# Reading an antibody interface on YgiN

The surface this antibody covers on the quinol monooxygenase YgiN is part helix and part strand. It mixes aromatic and aliphatic side chains with polar and charged ones, and the antibody's Fv fragment meets it mostly through its heavy-chain loops.

Target sequence: MTTLHIVAVLYAKAGHEARLRTRLAELVEPSRQEHGNLRYELLLDDADPRRFVFVEMWENAQSHARHHNEGPHILAFQARDWDAVEKVDVYRLTQIA

Starting Fv: VH: QVQLQESGPGLVKPSETLSLTCTVSGFLIYWFDWHWVRQAPGKGLEWLGVIYYLGDTDYNTPFTSRLTISVDTSKNQFSLKLSSVTAADTAVYYCARMFDMALDHWGQGTLVTVSS VL: EIVLTQSPDFQSVTPKEKVTITCRASQSVGSYLHWYQQKPDQSPKLLIKHASTLESGIPSRFSGSGSGTDFTLTINSLEAEDAATYYCQQSYSGPLTFGQGTKLEIK

Modelled complex:
Amino acid sequence: MTTLHIVAVLYAKAGHEARLRTRLAELVEPSRQEHGNLRYELLLDDADPRRFVFVEMWENAQSHARHHNEGPHILAFQARDWDAVEKVDVYRLTQIA
Amino acid sequence: QVQLQESGPGLVKPSETLSLTCTVSGFLIYWFDWHWVRQAPGKGLEWLGVIYYLGDTDYNTPFTSRLTISVDTSKNQFSLKLSSVTAADTAVYYCARMFDMALDHWGQGTLVTVSS
Amino acid sequence: EIVLTQSPDFQSVTPKEKVTITCRASQSVGSYLHWYQQKPDQSPKLLIKHASTLESGIPSRFSGSGSGTDFTLTINSLEAEDAATYYCQQSYSGPLTFGQGTKLEIK
């Protein structure tokens, strides 16, 4: 049984930084209420207002998959606000310390 | 305006590798799971496999030794390679997106014929 | 592997009649059962997701019901453009599987 650690870095399209900030922030509390979520935080890069970072921890890959593929708030974001995103880098991580 | 378009050779010789690319337009490929499905002439739909948003793949059991699915996010594309093909691999090949656990967008399909 | 069995394999029906197609799963798939329409020489098109949720843009004459192992697609007042092959598909467990299809023809 392996805790899943995720870092997701989203980059706003130029001119969409404020909208993306608002819409991403709205995902945080519903995600924290999901079964299997251990950590869900949104951070903004102080040096680049287009760069947003999610730090996530999930009990297992299955709980994260349900969040990503079935979370109503995630589905709504993907259907309505995905056009504000320019790029995403996602890292699946192992805790080593 | 999400569109998926399969591309690749329509004719492949037996024992060679079938290679197809799905180009996604009107939508960024990031964060979704991407599937390949095929349909032999006059037959039903057969699921081949998926590449998950985190990069893992799952392949239908008959294809685990021959199938590779990959993604190129810089080109907004994902691809299928099926090695060691035979006449039984002749089919229309579809790419599809999974959203809300269902395949909500499909490519138009491309016929691949395996023949000498 | 979860086997989906549709009934009937084919049906010839008169316009404006009600059509019922069933899908039976070899084990429970909860509500992770979806219906697709495929017209001749076209790609499949999602009609119903999660057993009963009508996909956007699909006419209201289509409906779905069921959970677990027994599912039904219903077409009320069949129209000529509904001549197609219909597939159920489960996404509960890998590998994803489709039913064998039900071909509807219009008389």

Every structure and outcome here is a model's prediction, not a laboratory measurement. Residues are numbered sequentially along each chain, without an antibody numbering scheme. Each variant is compared with the baseline, the best design up to that point.

## CDR-H1 and target H68 and N69

Problem: Heavy-chain W31 lies against target L10, H68, F77, W82 and V88, and its backbone hydrogen-bonds to H68. Heavy-chain D33 only grazes target N69. What happens to predicted binding if we go with W31V and D33L?

Solution: Predicted binding gets much weaker, and the variant has no reliable pose. Valine probably cannot fill the space that tryptophan's rings occupy, but the lost aspartate could matter too.

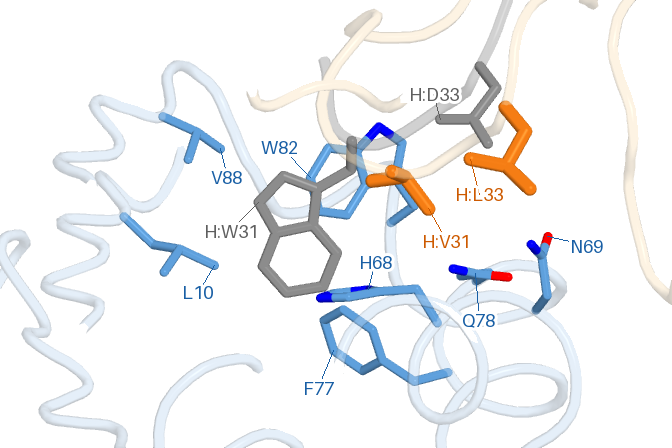
Heavy-chain W31V and D33L near target H68, N69 and W82, with old side chains gray, new ones orange and target residues blue. Here and below, any dashes link polar atoms that lie close in one sampled model; the text follows the consensus of the predictions, so the two can differ.

Problem: Imagine a variant that differs from the baseline only by heavy-chain D33H, at that glancing contact with target N69. How would its predicted affinity compare?

Solution: Predicted affinity is far lower, and the antibody cannot be placed with confidence. So slight a contact does not explain the loss. The small, acidic aspartate may help hold the loops in shape.

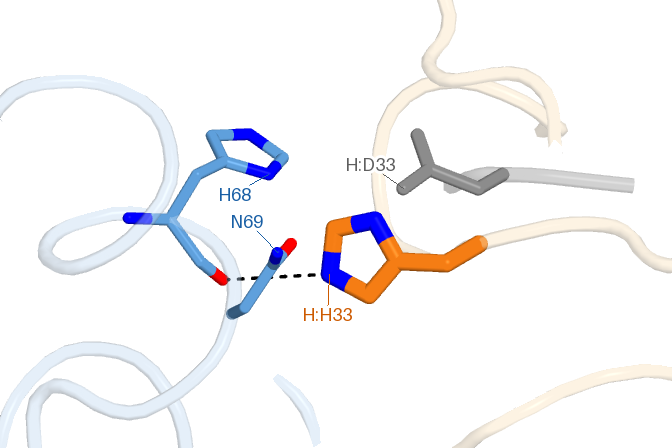
Heavy-chain D33H beside target H68 and N69.

## The strands and the edges of the site

Problem: Consider heavy-chain L54E, which replaces a leucine resting on target I6, H64 and V90. Does it raise, lower or preserve predicted binding?

Solution: It lowers predicted binding sharply, leaving no dependable pose. A likely reason is the cost of taking a charged glutamate out of water and setting it against the hydrophobic target I6 and V90.

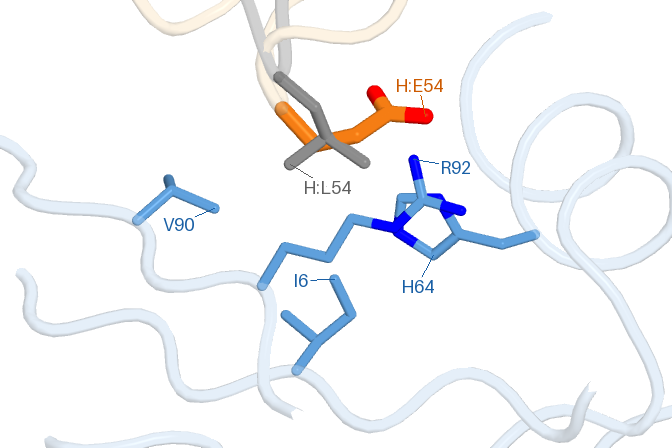
Heavy-chain L54E with target I6, H64, V90 and R92.

Problem: Heavy-chain Y30 touches target W82, K87 and V88, while light-chain Y32 leans on target E70 and hydrogen-bonds to it. Gain, loss or no change from heavy-chain Y30L with light-chain Y32W?

Solution: A large predicted loss, with no settled pose. The light-chain tryptophan is bulkier and lacks tyrosine's hydroxyl, which may disrupt the bond to target E70. The branched heavy-chain leucine may also fit poorly, and this variant cannot separate the two.

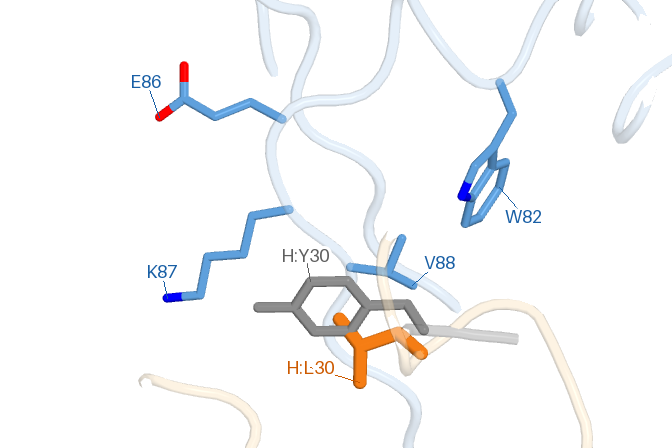
Heavy-chain Y30L, overlaid on the baseline pose, with target W82, E86, K87 and V88.

Problem: Heavy-chain L28 sits against target W82, V85 and E86, and heavy-chain M101 against target N69 and E70. Do L28F and M101I leave predicted binding intact?

Solution: No, they impair predicted binding. F28 keeps the leucine's partners, and heavy-chain Y30 gains target V90, but I101 loses target E70 and only brushes N69. That suggests isoleucine lacks methionine's reach, though the larger ring at 28 may carry its own cost.

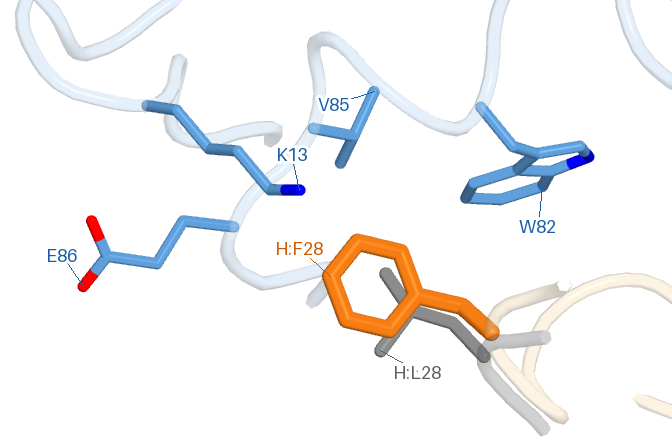
Heavy-chain L28F with target K13, W82, V85 and E86.

Problem: Suppose we introduce heavy-chain Y30Q alone, removing the ring that meets target W82, K87 and V88. What happens to predicted binding?

Solution: Predicted binding stays about the same. Q30 just skims target V88, heavy-chain L28 picks up target K87, and heavy-chain F32 loses target W82. The ring at 30 therefore seems dispensable. The starting design remains the baseline.

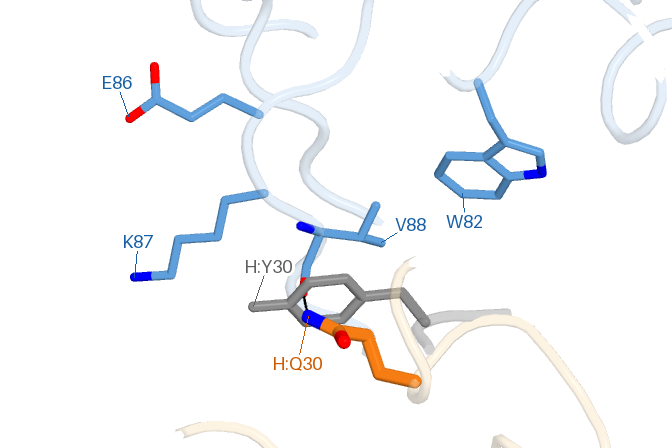
Heavy-chain Y30Q with target W82, E86, K87 and V88.

## The helix at target L75 and the neighboring strand

Problem: Heavy-chain D58 has no steady target contact, and heavy-chain F99, in CDR-H3, rests on target L75. What happens to predicted binding if we go with D58T and F99Y?

Solution: Predicted binding improves, and both edits enter the baseline. Y99 still rests on target L75 and adds a hydrogen bond to its backbone, while T58 has no steady partner. Heavy-chain W31 stops packing against target H68, as does heavy-chain F32 against target W82. Tyrosine's added hydroxyl is a plausible source of the gain, but removing the charge at 58 may contribute.

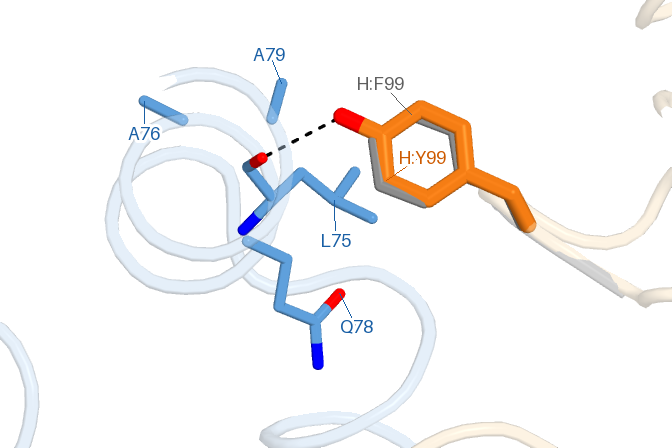
Heavy-chain F99Y with target L75, A76, Q78 and A79.

Problem: In this baseline, heavy-chain Y30 touches target K87 and V88. Imagine a version that differs only by Y30Q. How would its predicted affinity compare?

Solution: Predicted affinity is comparable, so the baseline keeps Y30. The glutamine hydrogen-bonds to the backbone of target V88, which may roughly repay the packing lost with the ring.

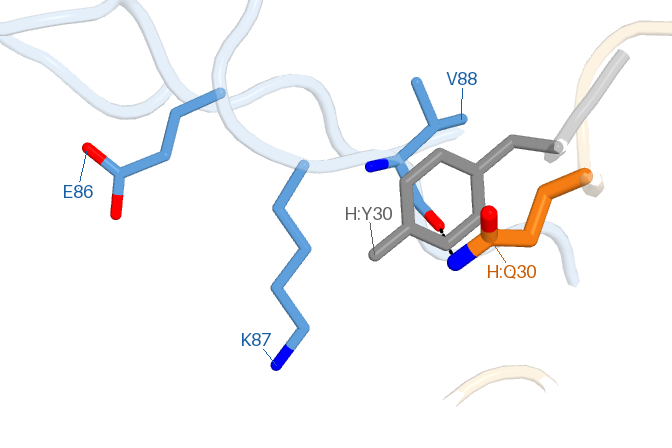
Heavy-chain Y30Q with target E86, K87 and V88.

Problem: Heavy-chain L28 now contacts target V85 and E86, and heavy-chain D56 forms a salt bridge with target R92. Consider L28V with D56E. Does the pair raise, lower or preserve predicted binding?

Solution: It lowers predicted binding. E56 keeps the salt bridge and also lies against target R92. V28 trades its old partners for target V88, and heavy-chain Y53 loses target V90. Since the bridge survives, the shorter valine looks the likelier cause, although this pair cannot establish that.

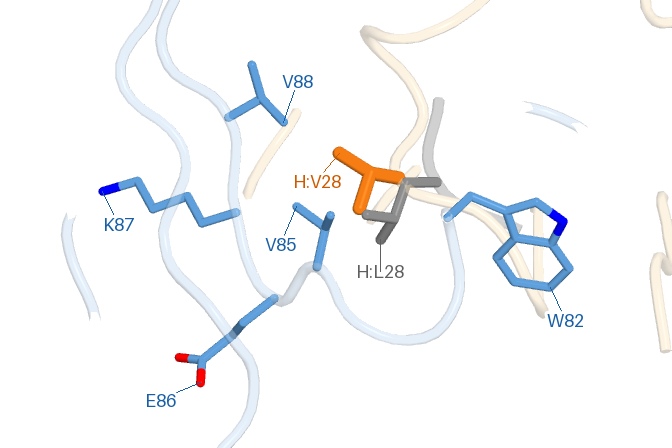
Heavy-chain L28V with target W82, V85, E86 and V88.

Problem: Heavy-chain W31 nestles among target L10, F77, Q78, W82, V85 and V88, with its backbone bonded to H68. Heavy-chain Y99 touches and hydrogen-bonds to target L75. Gain, loss or no change from W31M with Y99F?

Solution: A large predicted loss. M31 packs only against target F77 and W82, and its backbone bond moves to Q78. F99 touches target L75 and Q78 but makes no hydrogen bond. The starting design also has phenylalanine at 99, so the missing tryptophan probably accounts for much of the drop, with the lost hydroxyl perhaps adding to it.

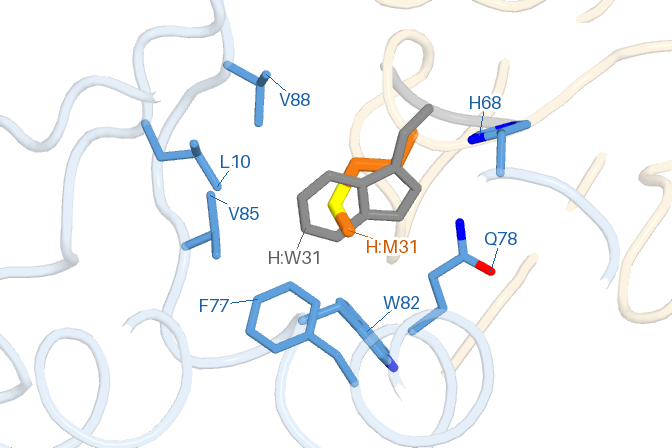
Heavy-chain W31M with target L10, H68, F77, Q78 and W82.

Problem: Heavy-chain D100 also lies against target L75. Suppose we introduce D100M. What happens to predicted binding?

Solution: Predicted binding decreases steeply, and no convincing pose emerges. Methionine might seem a natural neighbor for leucine, so the contact does not explain this. The aspartate may support the shape of CDR-H3 or suit a partly water-exposed position.

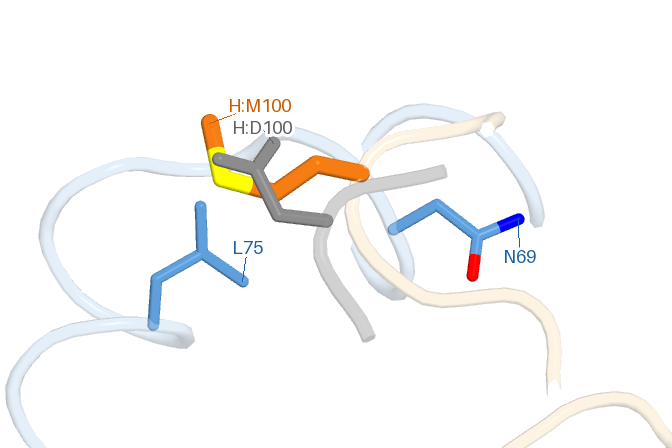
Heavy-chain D100M with target N69 and L75.

## CDR-H2 and the patch around target W82 and V88

Problem: Heavy-chain Y52, in CDR-H2, makes no lasting contact with the target. Does Y52D leave predicted binding intact?

Solution: Yes, and predicted binding improves, so D52 joins the baseline. It has no steady target partner either, while heavy-chain Y53 loses target V90 and heavy-chain L54 loses target I6. These contacts do not explain the gain. A smaller, charged residue may let the loop settle differently.

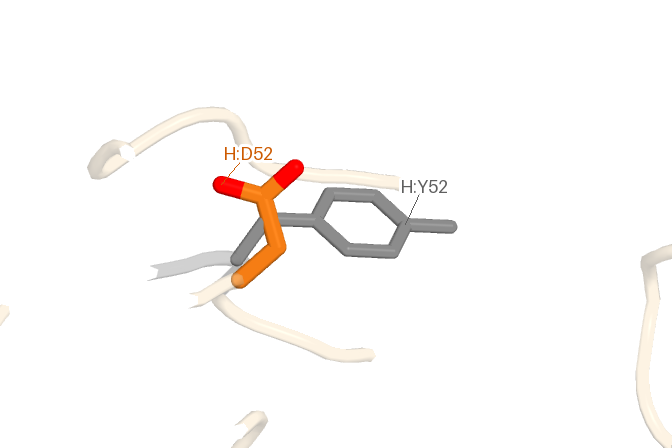
Heavy-chain Y52D, with no target residue close enough to be drawn.

Problem: With D52 in place, heavy-chain Y30 still touches target K87 and V88. What happens to predicted binding if we go with Y30Q here?

Solution: Predicted binding improves, and Q30 is carried forward. It now both hydrogen-bonds to the backbone of target V88 and packs against that residue. Heavy-chain L28 gains target K87, and heavy-chain W31 gains target V90 while losing L10. The same edit is roughly neutral in the earlier baselines, so glutamine may pay off only when its surroundings allow bonding and packing together.

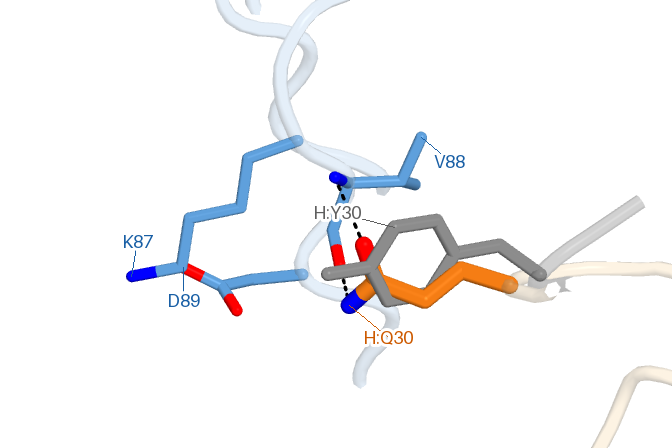
Heavy-chain Y30Q with target K87, V88 and D89.

Problem: Heavy-chain L28 now lies along target W82, V85, E86 and K87, and its backbone hydrogen-bonds to W82. Imagine a variant that differs only by L28V. How would its predicted affinity compare?

Solution: Predicted affinity is lower than the baseline's. V28 retains only its packing against target W82 and loses the hydrogen bond. Valine is shorter and branches closer to the backbone, so it probably cannot span this patch. That fits the earlier loss when L28V is paired with D56E.

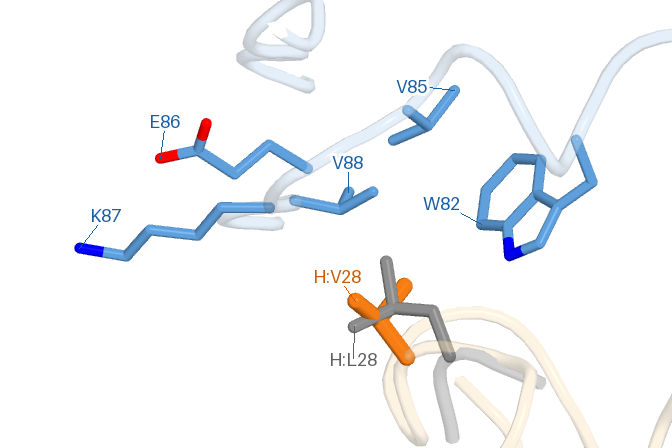
Heavy-chain L28V with target W82, V85, E86 and K87.

Problem: Heavy-chain W31 contacts target A8, H68, W82, V88 and V90 and keeps its backbone bond to H68. Heavy-chain Y99 still touches and bonds to target L75. Suppose we introduce W31R and Y99W. What happens to predicted binding?

Solution: Predicted binding decreases greatly, with no trustworthy pose to inspect. Arginine would bring charge into a largely hydrophobic patch, and tryptophan at 99 would add bulk while removing the hydroxyl. Either could be responsible, and the baseline is unchanged.

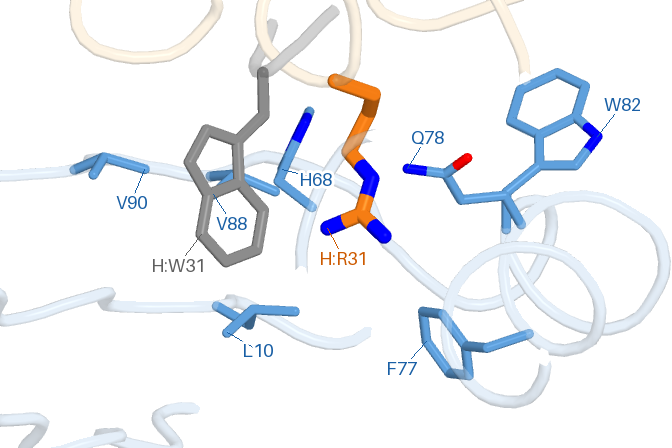
Heavy-chain W31R with target H68, W82, V88 and V90.

## The whole interface

The best design carries heavy-chain Y30Q, Y52D, D58T and F99Y, with the light chain unchanged. Its predicted binding is far better than that of the starting design, and its interface is modelled with confidence.

Best design: VH: QVQLQESGPGLVKPSETLSLTCTVSGFLIQWFDWHWVRQAPGKGLEWLGVIDYLGDTTYNTPFTSRLTISVDTSKNQFSLKLSSVTAADTAVYYCARMYDMALDHWGQGTLVTVSS VL: EIVLTQSPDFQSVTPKEKVTITCRASQSVGSYLHWYQQKPDQSPKLLIKHASTLESGIPSRFSGSGSGTDFTLTINSLEAEDAATYYCQQSYSGPLTFGQGTKLEIK

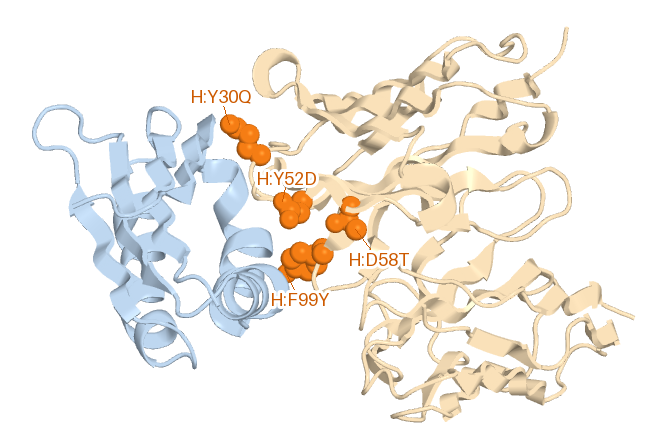
The whole complex, with YgiN pale blue, the antibody pale orange and the side chains that differ from the start as orange spheres.

On the patch around target W82 and V88, the predictions favor hydrophobic side chains from CDR-H1: tryptophan at heavy-chain 31 and leucine at 28, flanked by the untested F27 and F32. Every replacement of W31 fares far worse, though each comes with another edit. Glutamine at heavy-chain 30 can bond to the backbone of target V88, and is favored once heavy-chain D52 is present.

Along the helices, the favored design has tyrosine at heavy-chain 99 to touch and bond to target L75, methionine at heavy-chain 101 to reach target N69 and E70, and light-chain Y32 to bond to E70. In CDR-H2, heavy-chain Y53 bonds to target H64 and A65, while D56 pairs with target R92. Heavy-chain D52 helps without any steady target contact.

The predictions argue against shortening heavy-chain L28 to valine, putting an acid at heavy-chain 54, or swapping heavy-chain D33 or D100 for the larger side chains tried here. Those aspartates touch little of YgiN, yet predicted binding falls sharply when either is replaced.